The binder covers a surface made mostly of loops on a bacterial DUF488 domain-containing protein. One loop mixes positively charged and hydrophobic side chains with exposed backbone, and a neighbouring helix completes the site. The binder is a helical minibinder of 74 residues. Nothing here is measured: every structure and every effect on binding is a model's prediction.

Target sequence: MQSIAMIRIKRTYDPPARTDGRRFLVERLWPRGVKKEEMEMHAWIKEVAPSTPLRQWYGHEPERWPEFRRRYEKELSENEAAWAPILEAARKGPITLLFSARDTERNSAVVLRDFLERRVSRTKRIETKASRRGSSSAVHARGRTAMVSKGHHSARH

Starting binder: MPTLAEFEAEYERYREEFKTADVAGLIRIYNEAEALYNAVKDQAAELGDPELKQLAEKIDTFLENIQKILEAAE

The predicted pose of the binder on its target:
Amino acid sequence: MQSIAMIRIKRTYDPPARTDGRRFLVERLWPRGVKKEEMEMHAWIKEVAPSTPLRQWYGHEPERWPEFRRRYEKELSENEAAWAPILEAARKGPITLLFSARDTERNSAVVLRDFLERRVSRTKRIETKASRRGSSSAVHARGRTAMVSKGHHSARH
Amino acid sequence: MPTLAEFEAEYERYREEFKTADVAGLIRIYNEAEALYNAVKDQAAELGDPELKQLAEKIDTFLENIQKILEAAE
């Protein structure tokens, strides 16, 4: 009951919602046609996106999806610094990972969400048992919401 | 406030940088030129200026080319 699955994914072009919580852009490239002053996000964390060689190799080929997932998970396991702030935020409240891909089922944000969800659950078990200090790193929510409407699907020419 | 000539000059600077850019440089050029594209497109629409519209289309194509290099996408 105390645990609510708190990591959503959403296209950058879909409208913001109050239930989004903190919004993180997890793409290496800025989404086409979206003005920076109109993007509602907490942070742009380019470093968490798949490496450029992996992205080029994947090329959004569906038959490569299982191997892409495996390789990207390996990159994530070796790059904790990039996703640690996202995980910290997820432990404090709802978050949304923003992505640009048209394929909503086979993209990097799906992999990142699943990767982080496994880690949020472990930490929640630890926190549930934690009357102890220092069992995990202290995690501090930076409270605020920047949820004001707007997301357009408008990237194409 | 920028003029067509000023926008064109900024675009041409990105095109020159593109000629020798590595992957990190291409990512930077893409992300910065996206801001230029949006500014040109907005001003073209506001003024109804066909030359600005044409420039926006050139920048759009340039950005698509860089994206294909970086993402090998369809």

The binder's second helix lies along the target loop from R28 to K35, while its third reaches target L29, R32, R55 and Q56. Every change is made in the binder, and each mutant is compared with the baseline, the best design up to that point.

## Mutant 1: E34T

Q: Is E34T predicted to be harmful or helpful?

A: Helpful, apparently. In the binder's second helix, E34 touches target R32, forms a salt bridge with it and hydrogen-bonds to the backbone of target G33. Threonine gives up those polar bonds but rests against target W30 as well as R32. Binder N38 gains hydrogen bonds to the backbone of target G33 and V34, so the shorter side chain may let the helix sit better against the loop. This becomes the baseline.

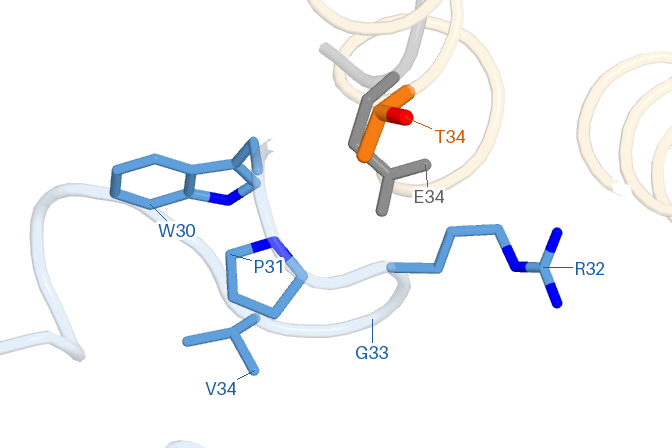
E34T beside target W30, R32 and G33, with the old side chain gray, the new one orange and target residues blue. Throughout, dashed lines are the polar contacts of just the one model drawn; some don't hold up in repeat predictions, and the text doesn't count them.

## Mutant 2: E64V/L70Y

Q: Does E64V/L70Y improve predicted binding?

A: No, it is a large regression, and the model cannot place the binder reliably. In the baseline's third helix, E64 only grazes target R32, while L70 lies against target L29. Tyrosine may be too bulky for that hydrophobic contact, but valine also removes a charge and favors helices less, so either could be responsible.

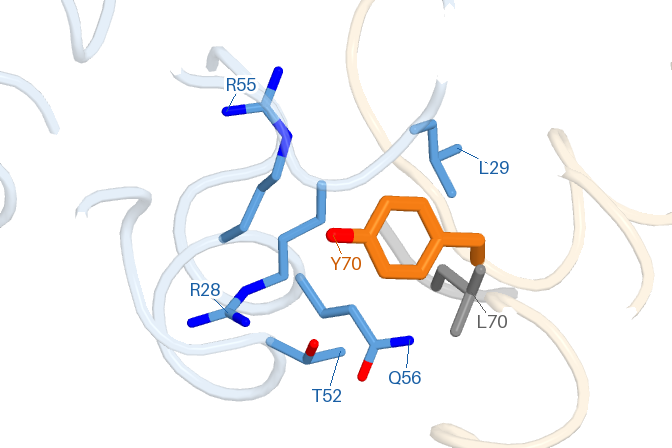
L70Y with target R28, L29 and R55.

## Mutant 3: E64D

Q: Would the model class E64D as affinity-enhancing, affinity-reducing or neutral?

A: Neutral. The shorter acid turns a glancing contact with target R32 into a salt bridge, while binder Y30 trades its close fit against that arginine for a hydrogen bond. These shifts may cancel, and the baseline stays.

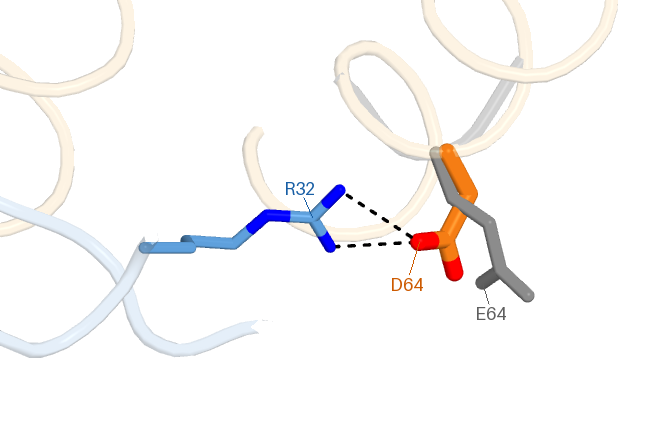
E64D and target R32, with the old binder overlaid on the new pose.

## Mutant 4: N31S/E71D

Q: Should we expect N31S/E71D to hurt or help?

A: It hurts badly in the prediction, leaving no trustworthy pose. Binder N31, in the second helix, hydrogen-bonds to the backbone of target R28 and W30 and touches target W44. Binder E71, in the third, makes a salt bridge with target R55. Both replacements are shorter and may fail to reach these partners, though we cannot divide the blame.

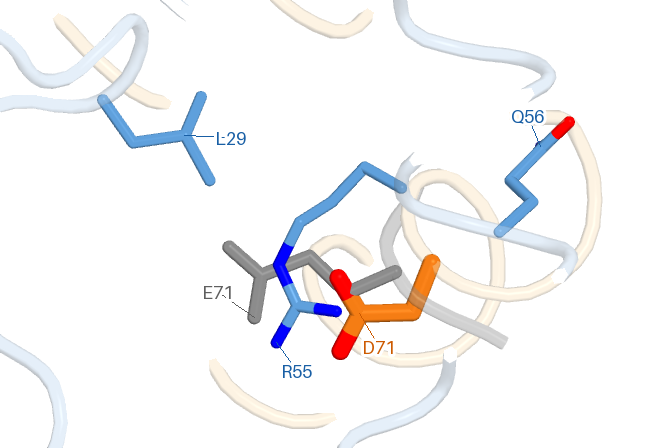
E71D near target L29, R55 and Q56, with the mutant overlaid on the earlier pose.

## Mutant 5: N31D/L63M/I69V

Q: Is N31D/L63M/I69V a predicted improvement?

A: No, it is far worse, with no dependable complex to inspect. Aspartate resembles asparagine in shape but lacks its hydrogen-bond donor, which could break binder N31's hold on the target backbone. The third-helix changes may matter too: L63 leans on target R32, and I69 bonds through its backbone to target Q56.

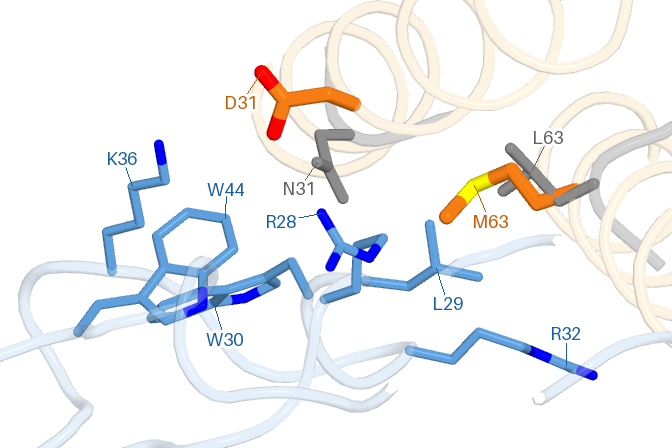
N31D and L63M among target R28, W30, R32 and W44.

## Mutant 6: D42Q/D60W

Q: Does D42Q/D60W raise predicted affinity, lower it or leave it alone?

A: It lowers it sharply, and the binder's position becomes uncertain. In the baseline, D42 in the second helix pairs with target K35, and D60 in the third with target R32. Both charges disappear, and tryptophan adds considerable bulk beside the arginine. Lost attraction and crowding are each plausible causes.

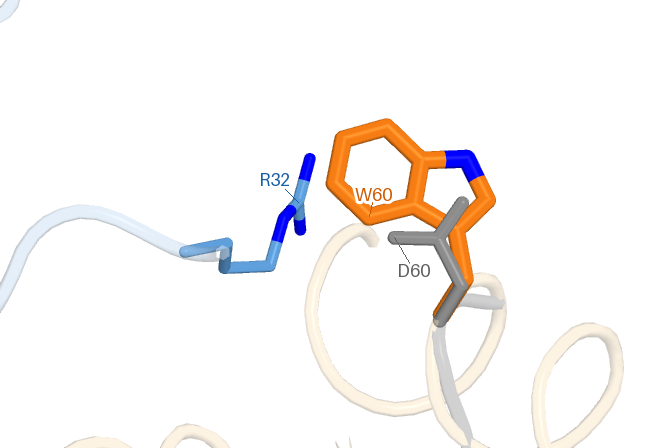
D60W beside target R32, with the mutant overlaid on the earlier pose.

## Mutant 7: I27L/E64M/I69A

Q: Is I27L/E64M/I69A harmful or helpful in the model?

A: Very harmful, apparently, and no convincing pose emerges. Binder I27, in the second helix, nestles against target R28 and L29, and leucine branches differently. Methionine removes the acid near target R32, while alanine trims I69, whose backbone bonds to target Q56. That trimming might loosen the binder's own fold, but no change is isolated.

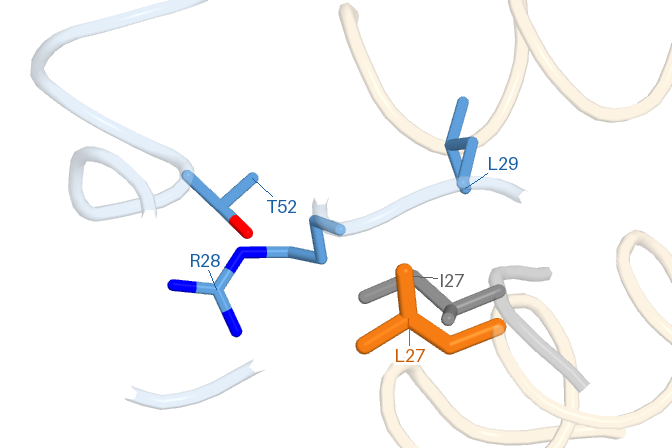
I27L near target R28, L29 and T52.

## Mutant 8: I27L/D60N/E64D

Q: Does I27L/D60N/E64D represent a gain in computed binding?

A: No, a regression. Binder L27 still touches target R28 but loses L29, and binder L70 loses that leucine too. N60 replaces its salt bridge to target R32 with hydrogen bonds, while D64 forms a salt bridge there. Since E64D alone is neutral, suspicion falls on the other changes, particularly the poorer hydrophobic cover of target L29.

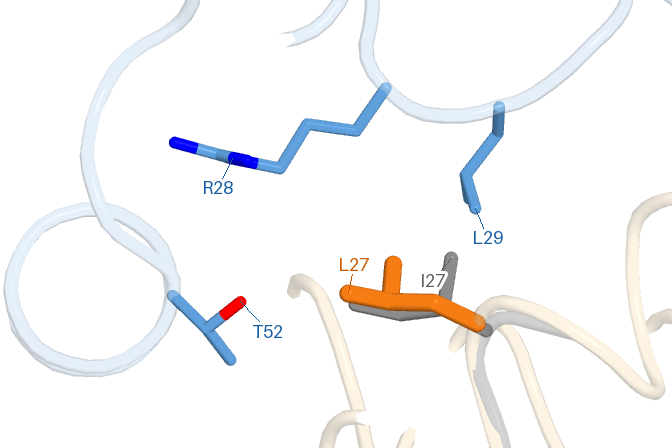
I27L with target R28, L29 and T52.

## Mutant 9: I27V

Q: Is I27V expected to enhance affinity, reduce it or be neutral?

A: It reduces predicted affinity. Valine keeps the contacts with target R28 and L29, and only binder T34's contact with target R32 disappears, so the contacts explain little. With one carbon fewer than isoleucine, valine may fill the space less snugly.

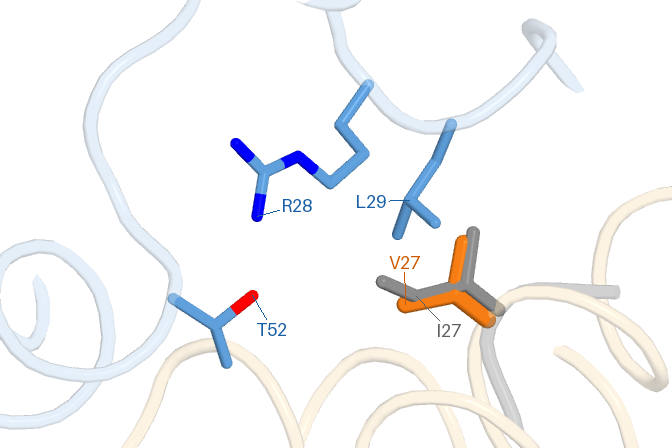
I27V beside target R28, L29 and T52.

## Mutant 10: N38W/E74W

Q: Is the predicted effect of N38W/E74W harmful or helpful?

A: Helpful, apparently. In the second helix, W38 spreads across target G33, V34 and K35, losing asparagine's hydrogen bond to G33 but keeping one to the V34 backbone. Binder Y30 gains contact and a hydrogen bond with target W30, while binder T34 and L63 slip off target R32. Position 74, at the binder's tail, has no consistent partner before or after. The broad ring at 38 is therefore the likelier contributor, though it is not tested alone. Both changes enter the baseline.

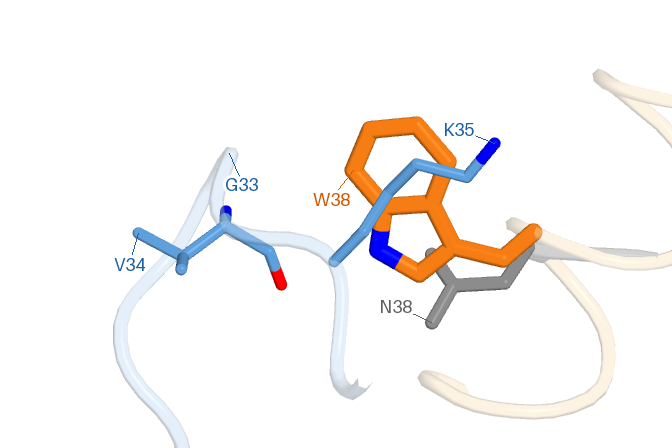
N38W against target G33, V34 and K35, with the old binder overlaid on the new pose.

## Mutant 11: E64D/E71M/A73L

Q: Does E64D/E71M/A73L improve on the baseline's modelled binding?

A: No, it falls behind. Binder D64 gains its salt bridge with target R32, but M71 loses glutamate's salt bridge with target R55 and its contact with target L29. L73, at the end of the third helix, merely brushes target Q56, and binder I69 loses its bond to that residue. Removing the acid at 71 is a plausible cause, even though it ends a like-charge encounter with target E27.

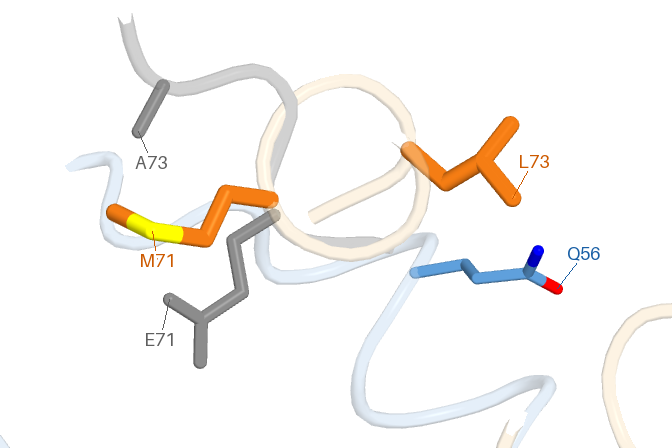
E71M and A73L near target Q56, with the old binder overlaid on the new pose.

## Mutant 12: R13A/D60N

Q: Is R13A/D60N affinity-enhancing, affinity-reducing or neutral in the prediction?

A: Neutral, so the baseline stays. Position 13, in the binder's first helix, has no lasting target contact either way. N60 exchanges its salt bridge with target R32 for a hydrogen bond, and binder E64 forms a salt bridge instead. The arginine seems able to take its countercharge from either position.

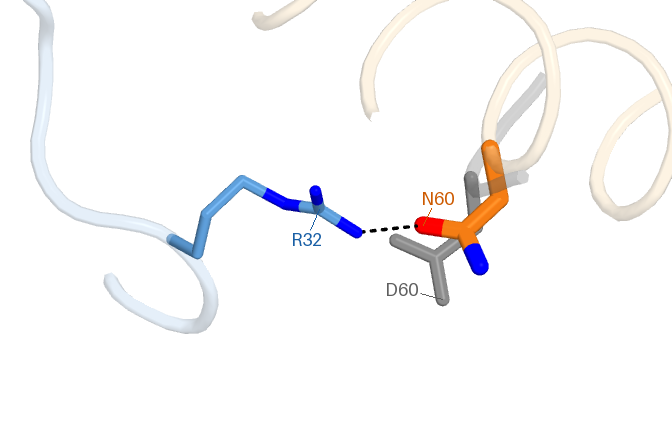
D60N beside target R32.

## Mutant 13: Y30P/E64R/A72E

Q: Does the model find Y30P/E64R/A72E harmful or helpful?

A: Severely harmful, apparently, with no reliable pose. Binder Y30 touches target L29, W30 and R32. Proline removes that ring and tends to disrupt a helix. R64 puts a positive charge near target R32, and E72 replaces a small side chain lying against target Q56. Any of these could contribute.

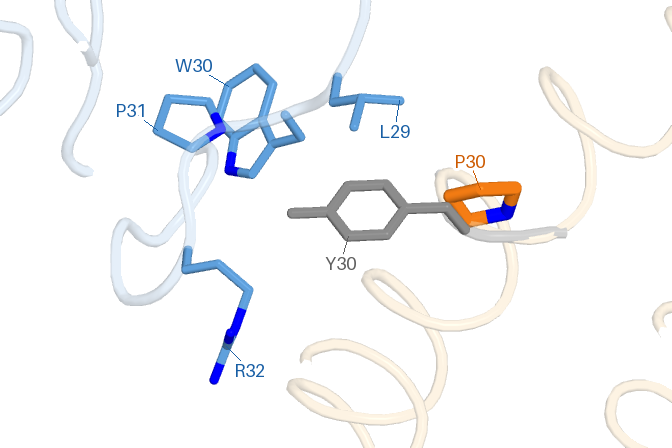
Y30P near target L29, W30 and R32, with the mutant overlaid on the earlier pose.

## Mutant 14: A24E/E64D/A73L

Q: Does A24E/E64D/A73L bring an improvement in predicted binding?

A: Yes, an improvement. Early in the second helix, A24 has no regular partner, whereas glutamate reaches target R28 for a salt bridge and T52 for a hydrogen bond. D64 pairs with target R32, and L73's backbone takes over from binder I69 in bonding to target Q56. Binder W74 now touches target R28 as I27 leaves it.

E64D and A73L also appear in the unsuccessful mutant 11, which suggests that gaining E24, keeping E71, or both make the difference. All three changes join the baseline.

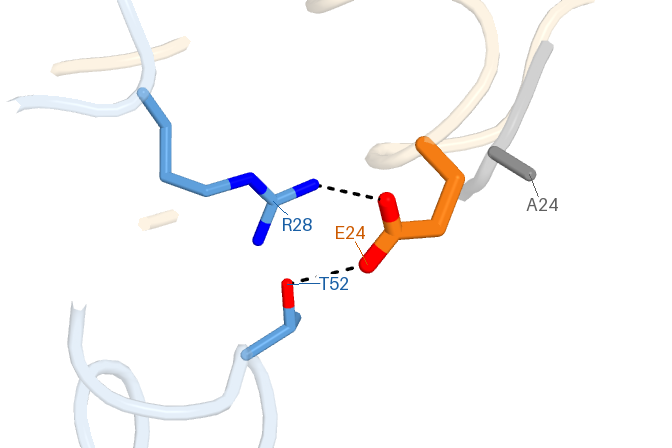
A24E with target R28 and T52.

## Mutant 15: D42S

Q: How does D42S classify for predicted affinity: enhancing, reducing or neutral?

A: Neutral. Serine loses the salt bridge with target K35 and finds no stable replacement. That pairing appears dispensable here, perhaps because water competes for it. This hints that D60W is the greater problem in mutant 6, although the baselines differ. D42 stays.

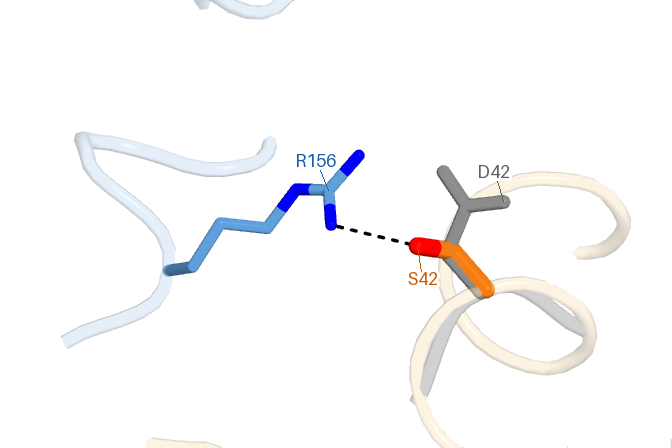
D42S and target R156, with the old binder overlaid on the new pose.

## Mutant 16: V23I/T61P/Q67Y

Q: Is V23I/T61P/Q67Y expected to be harmful or helpful?

A: Neither, apparently. In the second helix, I23 sits more firmly against target T52 and Q56 than valine does. In the third, Y67 adds target L29 to glutamine's contact with target R32. Position 61 has no steady partner, but proline there may strain the helix, and binder W74 loses a hydrogen bond to target T52. Gains and costs may balance, and none of these changes is kept.

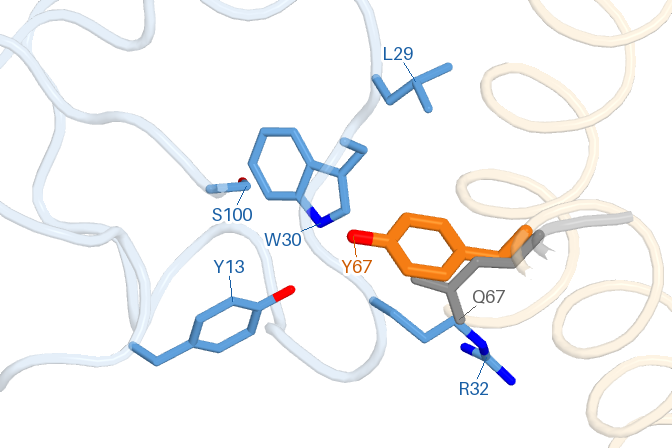
Q67Y among target L29, W30 and R32.

## The resulting design

The best design is mutant 14, which carries A24E/E34T/N38W/E64D/A73L/E74W. It is predicted to bind far better than the starting binder, and its interface is modelled with confidence.

Final binder: MPTLAEFEAEYERYREEFKTADVEGLIRIYNEATALYWAVKDQAAELGDPELKQLAEKIDTFLDNIQKILEALW

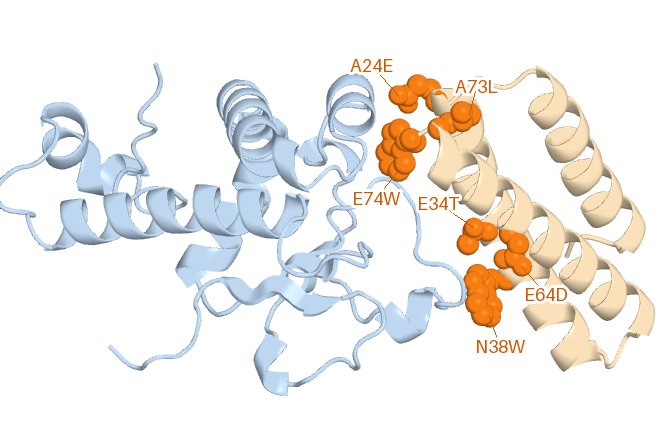
The whole final complex, with the target pale blue, the binder pale orange and side chains that differ from the start as orange spheres.

## What this target wants

The predictions favor a second helix that fits closely along the target loop. That means isoleucine at binder position 27 against target L29, tyrosine at 30 across target L29, W30 and R32, and asparagine at 31 bonding to the loop's backbone. Threonine at 34 meets target W30, and tryptophan at 38 covers target G33 to K35. Binder L70 adds hydrophobic cover for target L29, and W74 ends up against target R28, L29, T52 and R55.

They also favor acids facing the target's arginines: binder E24 at R28, D60 and D64 at R32, and E71, which pairs with R55 earlier and R102 in the final model. Yet a salt bridge is no guarantee of benefit, since the one at binder 34 is better traded away, the one at 42 is dispensable, and adding one at 64 alone makes little difference.

The clearest change to avoid is shrinking binder I27 to valine. Leucine at 27, replacing Y30, N31 or E71, large aromatics at 60 or 70, and a positive charge at 64 also look unfavorable, though that evidence comes only from mutants with several changes at once.